Nanobody variants against a Methanomicrobiales protein adenylyltransferase

The binder covers a patch of a Methanomicrobiales protein adenylyltransferase made of a helix, the loop leading into it, and a neighbouring strand that runs into a second helix. The first helix presents nonpolar side chains flanked by charged ones.

The target sequence, which may be one domain of the protein: MPGLIARPRRKSPVIKKLEAAAPAIRSTFGVTRIGIFGSFARGEETKKSDVDVVVDFAEGHATLKNFVALAERLEALFMRNVDLITVEGIDKYIRPRIEAEVIWIEG

The starting nanobody: EVQLVESGGRLVRTGGSLRLSCAASGSTSSIDFVGWFRQAPGKEREVVADIQLADGSTWHADFVKGRFTISRDNAKNTVYLQMNSLKPEDTAVYYCAALSYREGKLYWGQGTQVTVSS

Predicted starting complex, target first:
Amino acid sequence: MPGLIARPRRKSPVIKKLEAAAPAIRSTFGVTRIGIFGSFARGEETKKSDVDVVVDFAEGHATLKNFVALAERLEALFMRNVDLITVEGIDKYIRPRIEAEVIWIEG
Amino acid sequence: EVQLVESGGRLVRTGGSLRLSCAASGSTSSIDFVGWFRQAPGKEREVVADIQLADGSTWHADFVKGRFTISRDNAKNTVYLQMNSLKPEDTAVYYCAALSYREGKLYWGQGTQVTVSS
Repeated sequence: MPGLIARPRRKSPVIKKLEAAAPAIRSTFGVTRIGIFGSFARGEETKKSDVDVVVDFAEGHATLKNFVALAERLEALFMRNVDLITVEGIDKYIRPRIEAEVIWIEG
Repeated sequence: EVQLVESGGRLVRTGGSLRLSCAASGSTSSIDFVGWFRQAPGKEREVVADIQLADGSTWHADFVKGRFTISRDNAKNTVYLQMNSLKPEDTAVYYCAALSYREGKLYWGQGTQVTVSS
């Protein structure tokens, strides 16, 4: 009796929320790329996990105001703390690991 | 690692002036922007002003234009907020923030209280 079929790993609500919001985020903040990494990308998140987000800005949009505003918007979107970093800021020694796991958001 | 220490917040009368300081220490050569944010009780945090350290260009929020001026002293690794023509609605905790794109990190100071009395 086939009662123990392994279920596919479900896409996190965080990823779905970001996918839906991405067009507005791109236009409002001048974002060229945005992605999820860390526990949410690996499916290892808990109820207490912060969301790790990596971002690229278009030229002229990489400002302190814009960075903070985006972080606050993402925290409101996810109802969780967000650790926002830039692609440029990824430590070179851990970059291959992060790039291998990052889920870049289309939209 | 970067540490930010704000100072200069105090009680001041309406129409008065105050200068806030944000002293940075640690690996400060990687900082791209320094700015001031404020948060009044029951209100969302809002950006006041910032400065890009590479070229010294500044930005000020419309609600403080003509009254507040951000500036820097690179020799002291210190950023200032000169606050003139203070109003009761300027009462808030003022926070210094620094952004390093190369480190991918945003640093915050502890905040300094500014209180403007009528």

Numbering is sequential along each chain and follows no antibody scheme. All structures and binding outcomes here are computed predictions, with nothing measured at the bench.

At the start, binder F33, F37, D50, L99, L106 and W108 cover target L64, F67 and V68. Binder V47 and W59 rest against target K65, binder R45 pairs with target E72, and binder Y101 reaches target A62, T86 and G89. Each design is made from the running best, initially this nanobody, and its swaps are dropped unless said to be kept.

Binder D50, in CDR2, rests against target L64. Should we worry that D50L might wreck predicted binding?

Result: Yes, binding is predicted to worsen greatly. The variant cannot be placed reliably on the target. An acid may suit this spot because the positive charge of target K65 lies nearby.

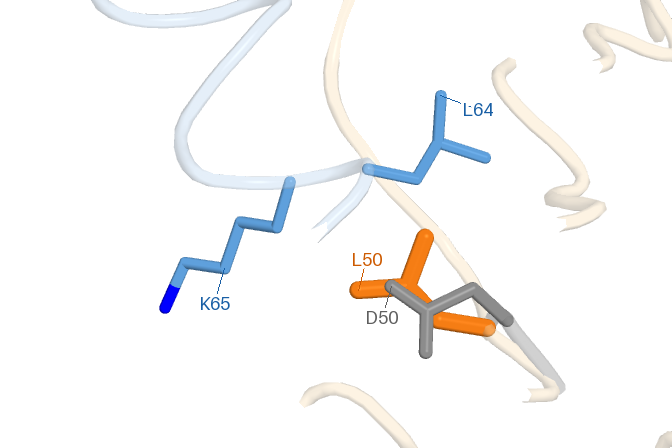
D50L laid onto the earlier pose near target L64 and K65, with the old side chain gray, the new one orange and target residues blue. The close-ups each come from a single predicted structure, whose polar contacts are dashed; the text goes by what most predictions agree on, which may be fewer bonds.

Binder G104, in CDR3, grazes target L84, I85, T86 and G89. Is G104F expected to be affinity-enhancing, affinity-reducing or affinity-neutral?

Result: Strongly affinity-reducing in the prediction, with no dependable bound arrangement. Glycine probably lets the loop lie close to the target strand, leaving little room for a ring.

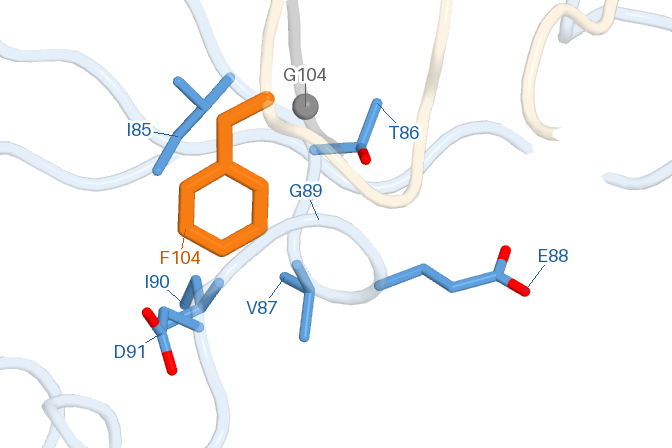
G104F laid onto the earlier pose beside target I85, T86 and G89.

Binder F33, in CDR1, lies against target T63 and L64. Does F33Q bring stronger predicted binding than the running best?

Result: Yes, stronger binding is predicted, and F33Q is kept. Glutamine still touches target L64 and adds a hydrogen bond to its backbone, which phenylalanine's ring cannot do and which may explain the gain. Elsewhere, binder L99 gains contact with target T63 and binder G104 forms a backbone-to-backbone hydrogen bond with target T86, while binder Y101 loses its packing against target A62 and T86.

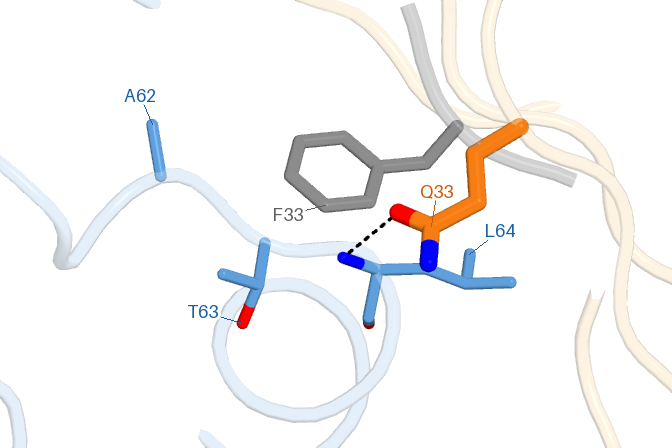
F33Q beside target A62, T63 and L64.

Binder V34 and A97 skim target L64, binder G104 bonds to target T86, and binder K105 brushes target F67 and L84. Should a design with V34A, A97G, G104A and K105N be prioritized?

Result: No, deprioritize it; predicted binding falls sharply. No trustworthy complex emerges. Crowding at binder position 104 is plausible, but the four swaps cannot be separated.

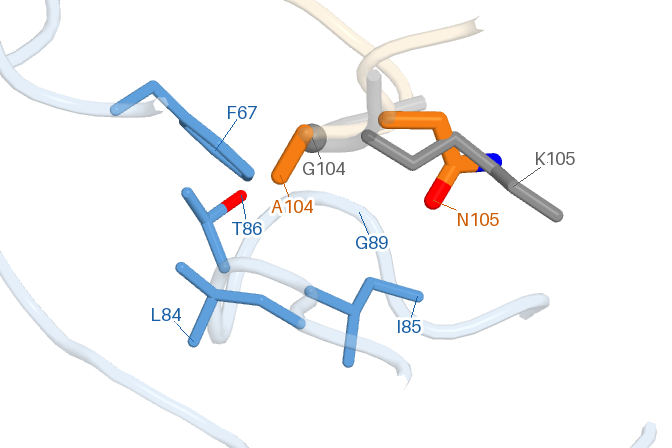
G104A and K105N laid onto the earlier pose near target F67, L84 and T86.

Binder L106 sits on target F67 and V68. Binder V34 lightly touches target L64, binder R102 target E88 and G89, and binder E103 target I85 and G89. Does combining V34L, R102Q, E103A and L106V enhance predicted binding?

Result: Yes, it greatly enhances predicted binding, and all four swaps are kept. Binder V106 contacts target L64 as well as F67 and V68, and binder A97 now packs against L64. The other three positions stay peripheral. A closer fit on the helix may contribute, though no single swap can be credited.

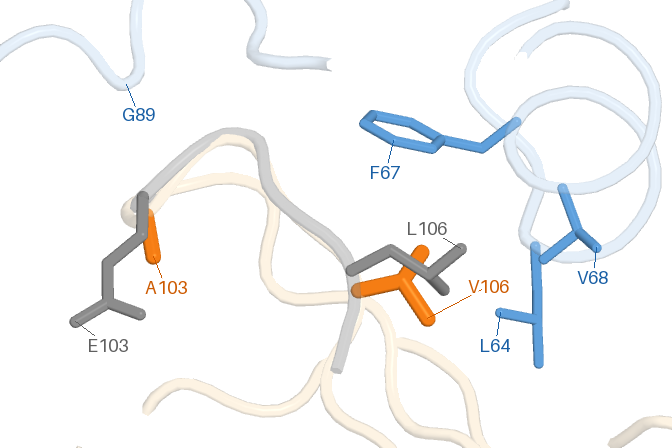
L106V and E103A with target L64, F67, V68 and G89.

Binder L99, in CDR3, presses on target T63, L64 and F67. Does L99I outperform the running best at modelled binding?

Result: No, it is predicted to underperform badly, and its position on the target is uncertain. Isoleucine branches nearer the backbone, which this particular version of the loop may accommodate poorly.

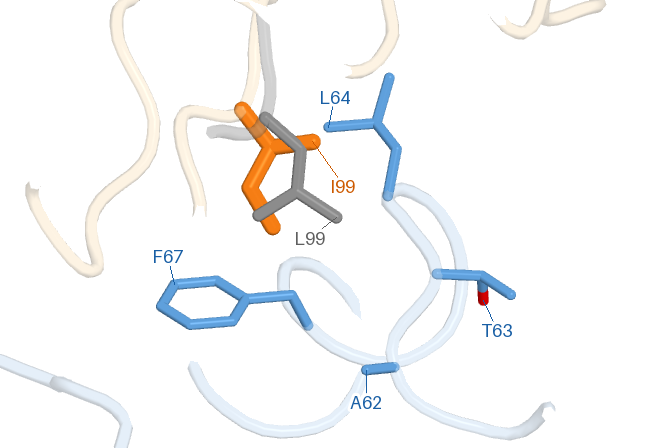
L99I beside target T63, L64 and F67.

The backbone of binder G104 hydrogen-bonds to that of target T86. Is there reason to fear that G104S harms predicted binding?

Result: Yes, binding is predicted to be far worse. Serine leans on target I85 and the backbone pairing disappears, although binder Y101 gains a hydrogen bond to the backbone of target A62. Even a small side chain seems to disturb the loop's approach to the strand.

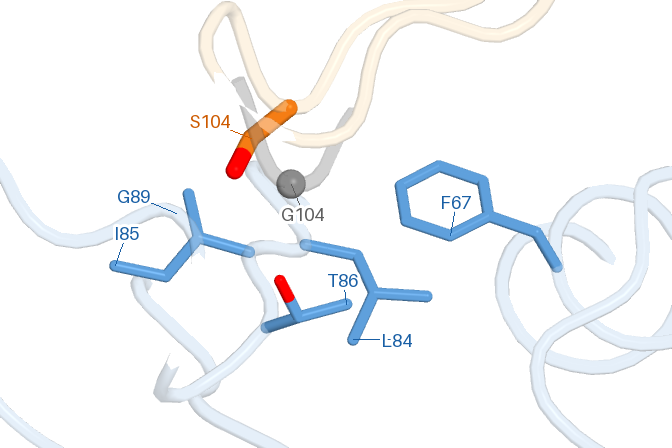
G104S beside target I85, T86 and G89.

G104Y replaces the same binder glycine, the partner of target T86, with tyrosine. Is its predicted effect affinity-enhancing, affinity-reducing or affinity-neutral?

Result: Affinity-reducing, by a wide computed margin. No convincing binding geometry is found. As with phenylalanine, the ring is probably too bulky to fit against the strand.

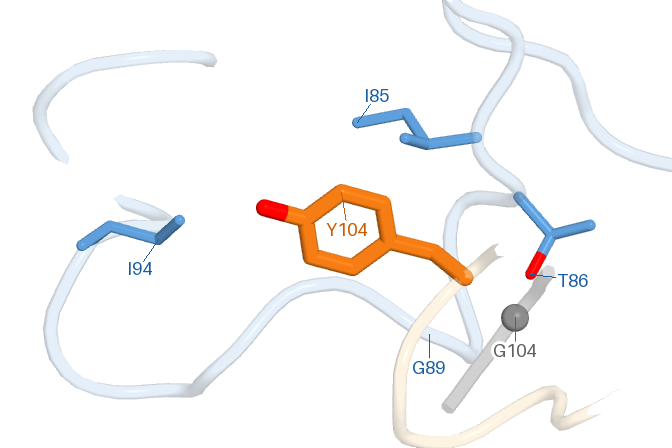
G104Y with target I85, T86, G89 and I94.

Binder V106, in CDR3, nestles against target L64, F67 and V68. Does V106D bring stronger predicted binding than the running best?

Result: No, predicted binding weakens greatly, and the binder has no reliable placement. Burying a charge against these nonpolar residues would probably strip it of water without supplying a partner.

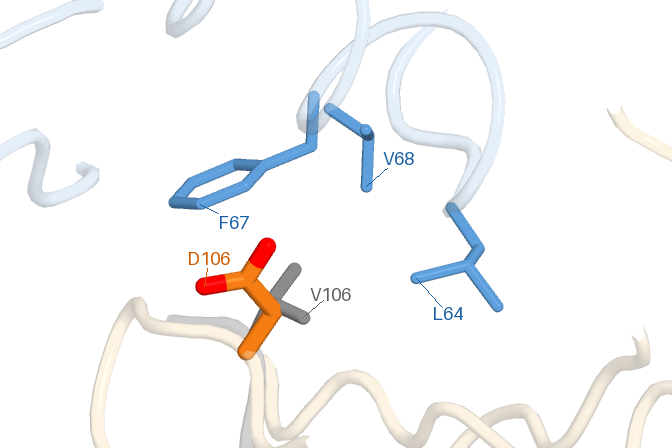
V106D beside target L64, F67 and V68.

Binder Q33 touches target T63 and L64, bonding to the latter's backbone, while binder L53 has no lasting contact. Binder Q102 grazes target E88 and G89, and binder G104 pairs with target T86. Does a design with Q33D, L53S, Q102R and G104S deserve priority?

Result: No, predicted binding drops steeply. Binder D33 retains the bond to target L64, and binder Y101 packs against target T86. Binder S104 touches target I85 and hydrogen-bonds to T86, but the backbone-to-backbone bond is gone. G104S is a likely contributor, given its effect alone.

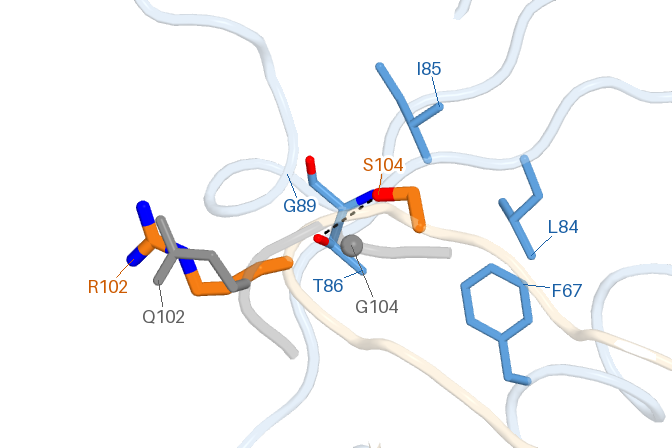
G104S and Q102R near target I85, T86 and G89.

Binder Y101, in CDR3, now only skims target A62, T86 and E88. Does Y101L enhance predicted binding?

Result: Yes, it enhances predicted binding, and Y101L is kept. Leucine settles against target A62. The smaller nonpolar side chain may fit this target loop more snugly than the ring does.

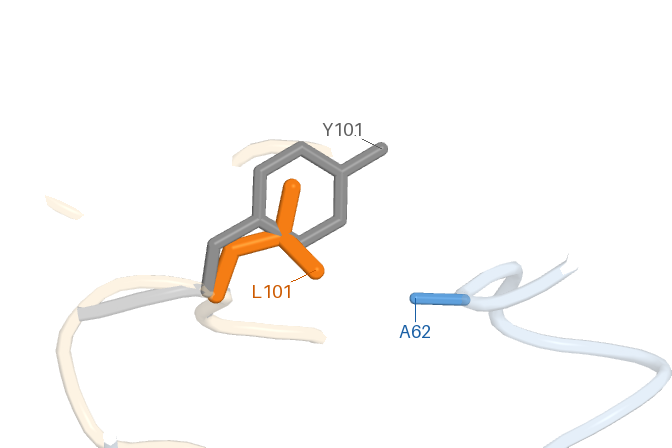
Y101L beside target A62.

Binder A97, at the base of CDR3, lightly touches target L64 in the running best. Does A97V outperform that design at modelled binding?

Result: No, it is predicted to underperform. Valine makes firmer contact with target L64, so the contacts do not explain the loss. Its extra bulk might crowd neighbouring binder residues.

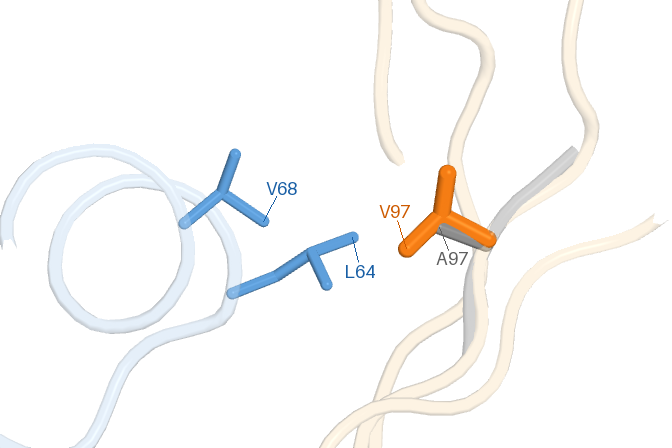
A97V with target L64 and V68.

Binder K105, in CDR3, brushes target F67 and L84. Should we worry that K105F might spoil predicted binding?

Result: Yes, binding is predicted to worsen. The ring rests on target F67, and binder Q33 gains contact with target T63. These added contacts leave the decline unexplained.

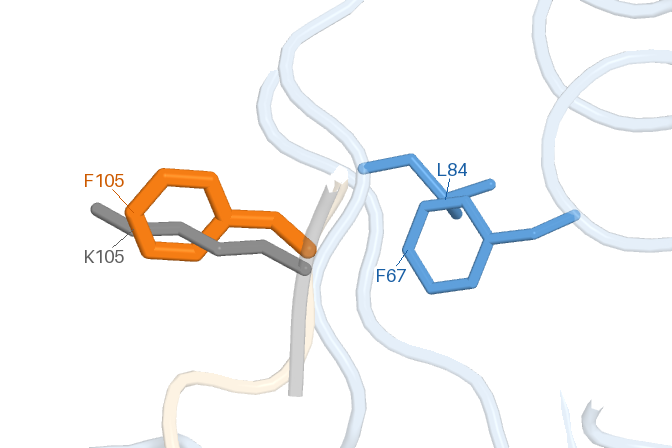
K105F beside target F67 and L84.

Binder Q52, in CDR2, has no consistent contact. Binder Q102 grazes target E88 and G89, binder A103 skims target I85 and G89, and binder G104 bonds to target T86. Are Q52F, Q102R, A103Q and G104S together expected to be affinity-enhancing, affinity-reducing or affinity-neutral?

Result: Strongly affinity-reducing, as computed. Binder F52 meets target T63, binder Q103 loses touch with the target, and binder R102 stays peripheral. Binder S104 lies against target I85 and G89 and hydrogen-bonds to T86 through its side chain. The missing backbone pairing is again a suspect, though it is not isolated here.

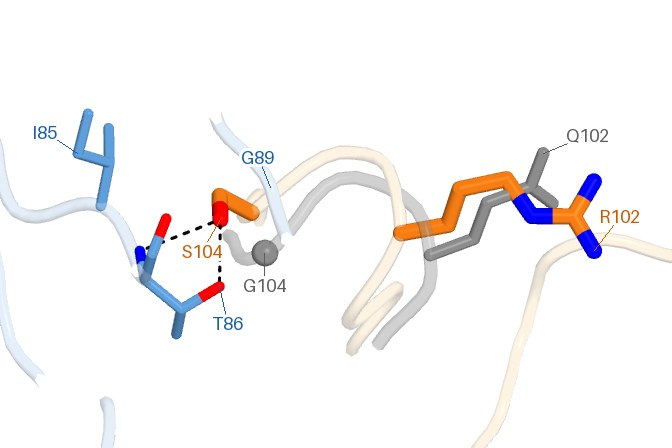
G104S and Q102R with target I85, T86 and G89.

Binder L34, in CDR1, makes glancing contact with target L64. Does L34M bring stronger predicted binding than the running best?

Result: No, predicted binding is about the same. Methionine touches target L64 just as lightly, so either of these similarly sized nonpolar residues seems to serve.

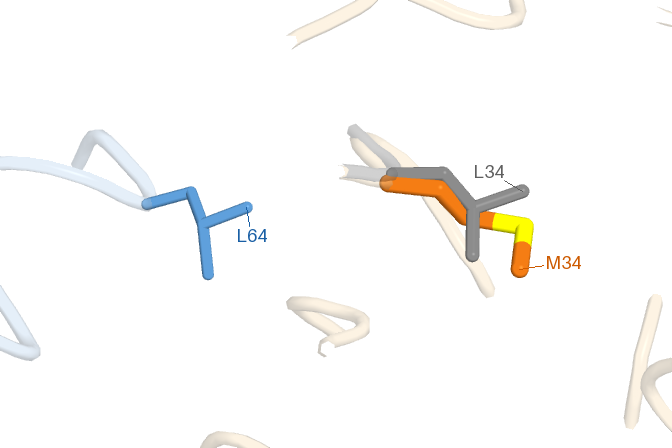
L34M near target L64.

Binder D50 now forms a salt bridge with target K65, and binder G104 pairs with target T86. Binder L34 skims target L64, and binder Q102 grazes target E88 and G89. Should a design with L34T, D50L, Q102R and G104S be prioritized?

Result: No, deprioritize it; predicted binding falls. Binder L50 rests on target L64, while target K65 loses both the salt bridge and its contact with binder W59. Binder S104 again trades the backbone pairing for side-chain contacts with target I85, T86 and G89. Both D50L and G104S are unfavorable alone in earlier designs, so either may contribute.

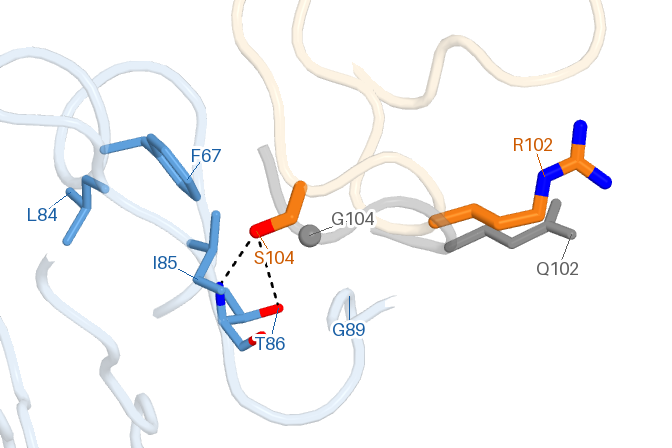
G104S and Q102R beside target L84, I85, T86 and G89.

Binder L99 still presses on target T63, L64 and F67, in a loop that now carries binder L101. Does L99I enhance predicted binding here?

Result: No, predicted binding is essentially unaltered. Isoleucine keeps the same contacts. Only Y101L separates this design from the earlier L99I variant, which suggests that tolerance at binder position 99 depends on the surrounding loop.

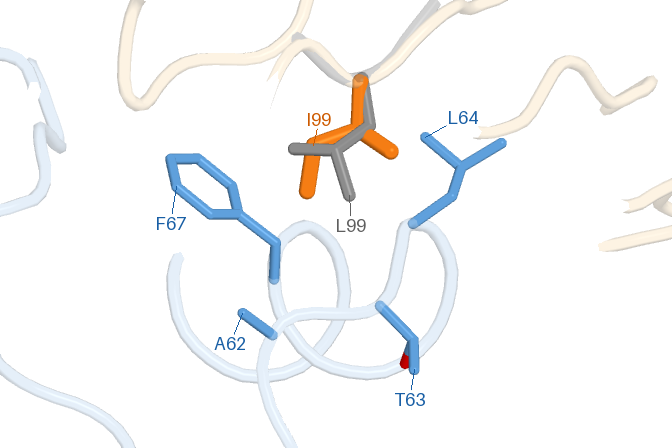
L99I with target A62, T63, L64 and F67.

Binder V106 sits on target L64, F67 and V68. Does V106F outperform the running best at modelled binding?

Result: No, they are predicted to perform alike. Phenylalanine keeps target F67 and V68 and reaches A71, but gives up L64. One nonpolar contact probably offsets the other.

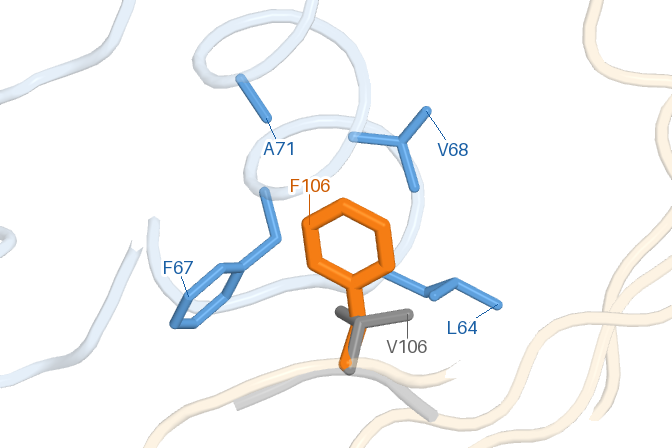
V106F beside target L64, F67, V68 and A71.

The overall best design carries F33Q, V34L, Y101L, R102Q, E103A and L106V. It is predicted to bind far better than the start, with a confidently modelled interface.

Its sequence: EVQLVESGGRLVRTGGSLRLSCAASGSTSSIDQLGWFRQAPGKEREVVADIQLADGSTWHADFVKGRFTISRDNAKNTVYLQMNSLKPEDTAVYYCAALSLQAGKVYWGQGTQVTVSS

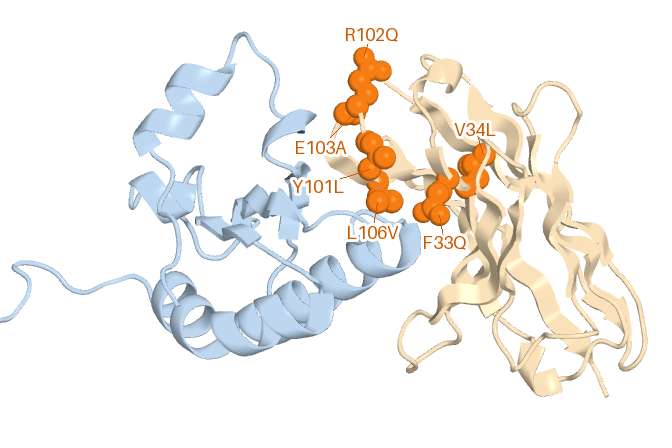
The whole final complex, with the target pale blue, the binder pale orange and side chains that differ from the start as orange spheres.

The predictions favor a binder that covers target L64, F67 and V68 with nonpolar side chains, here binder F37, L99, V106 and W108. Binder position 106 accepts valine or phenylalanine, while leucine is safer than isoleucine at 99. Leucine at binder position 101 extends the cover to target A62.

Around this core, they favor specific polar partners: glutamine at binder position 33 to bond with the backbone of target L64, aspartate at 50 to pair with target K65 alongside binder V47 and W59, and glycine at 104 to lie backbone to backbone with target T86.

They disfavor every replacement tried for binder G104, aspartate at binder position 106 and leucine at 50. Valine at binder position 97 and phenylalanine at 105 are also best avoided, since both add contact yet weaken predicted binding.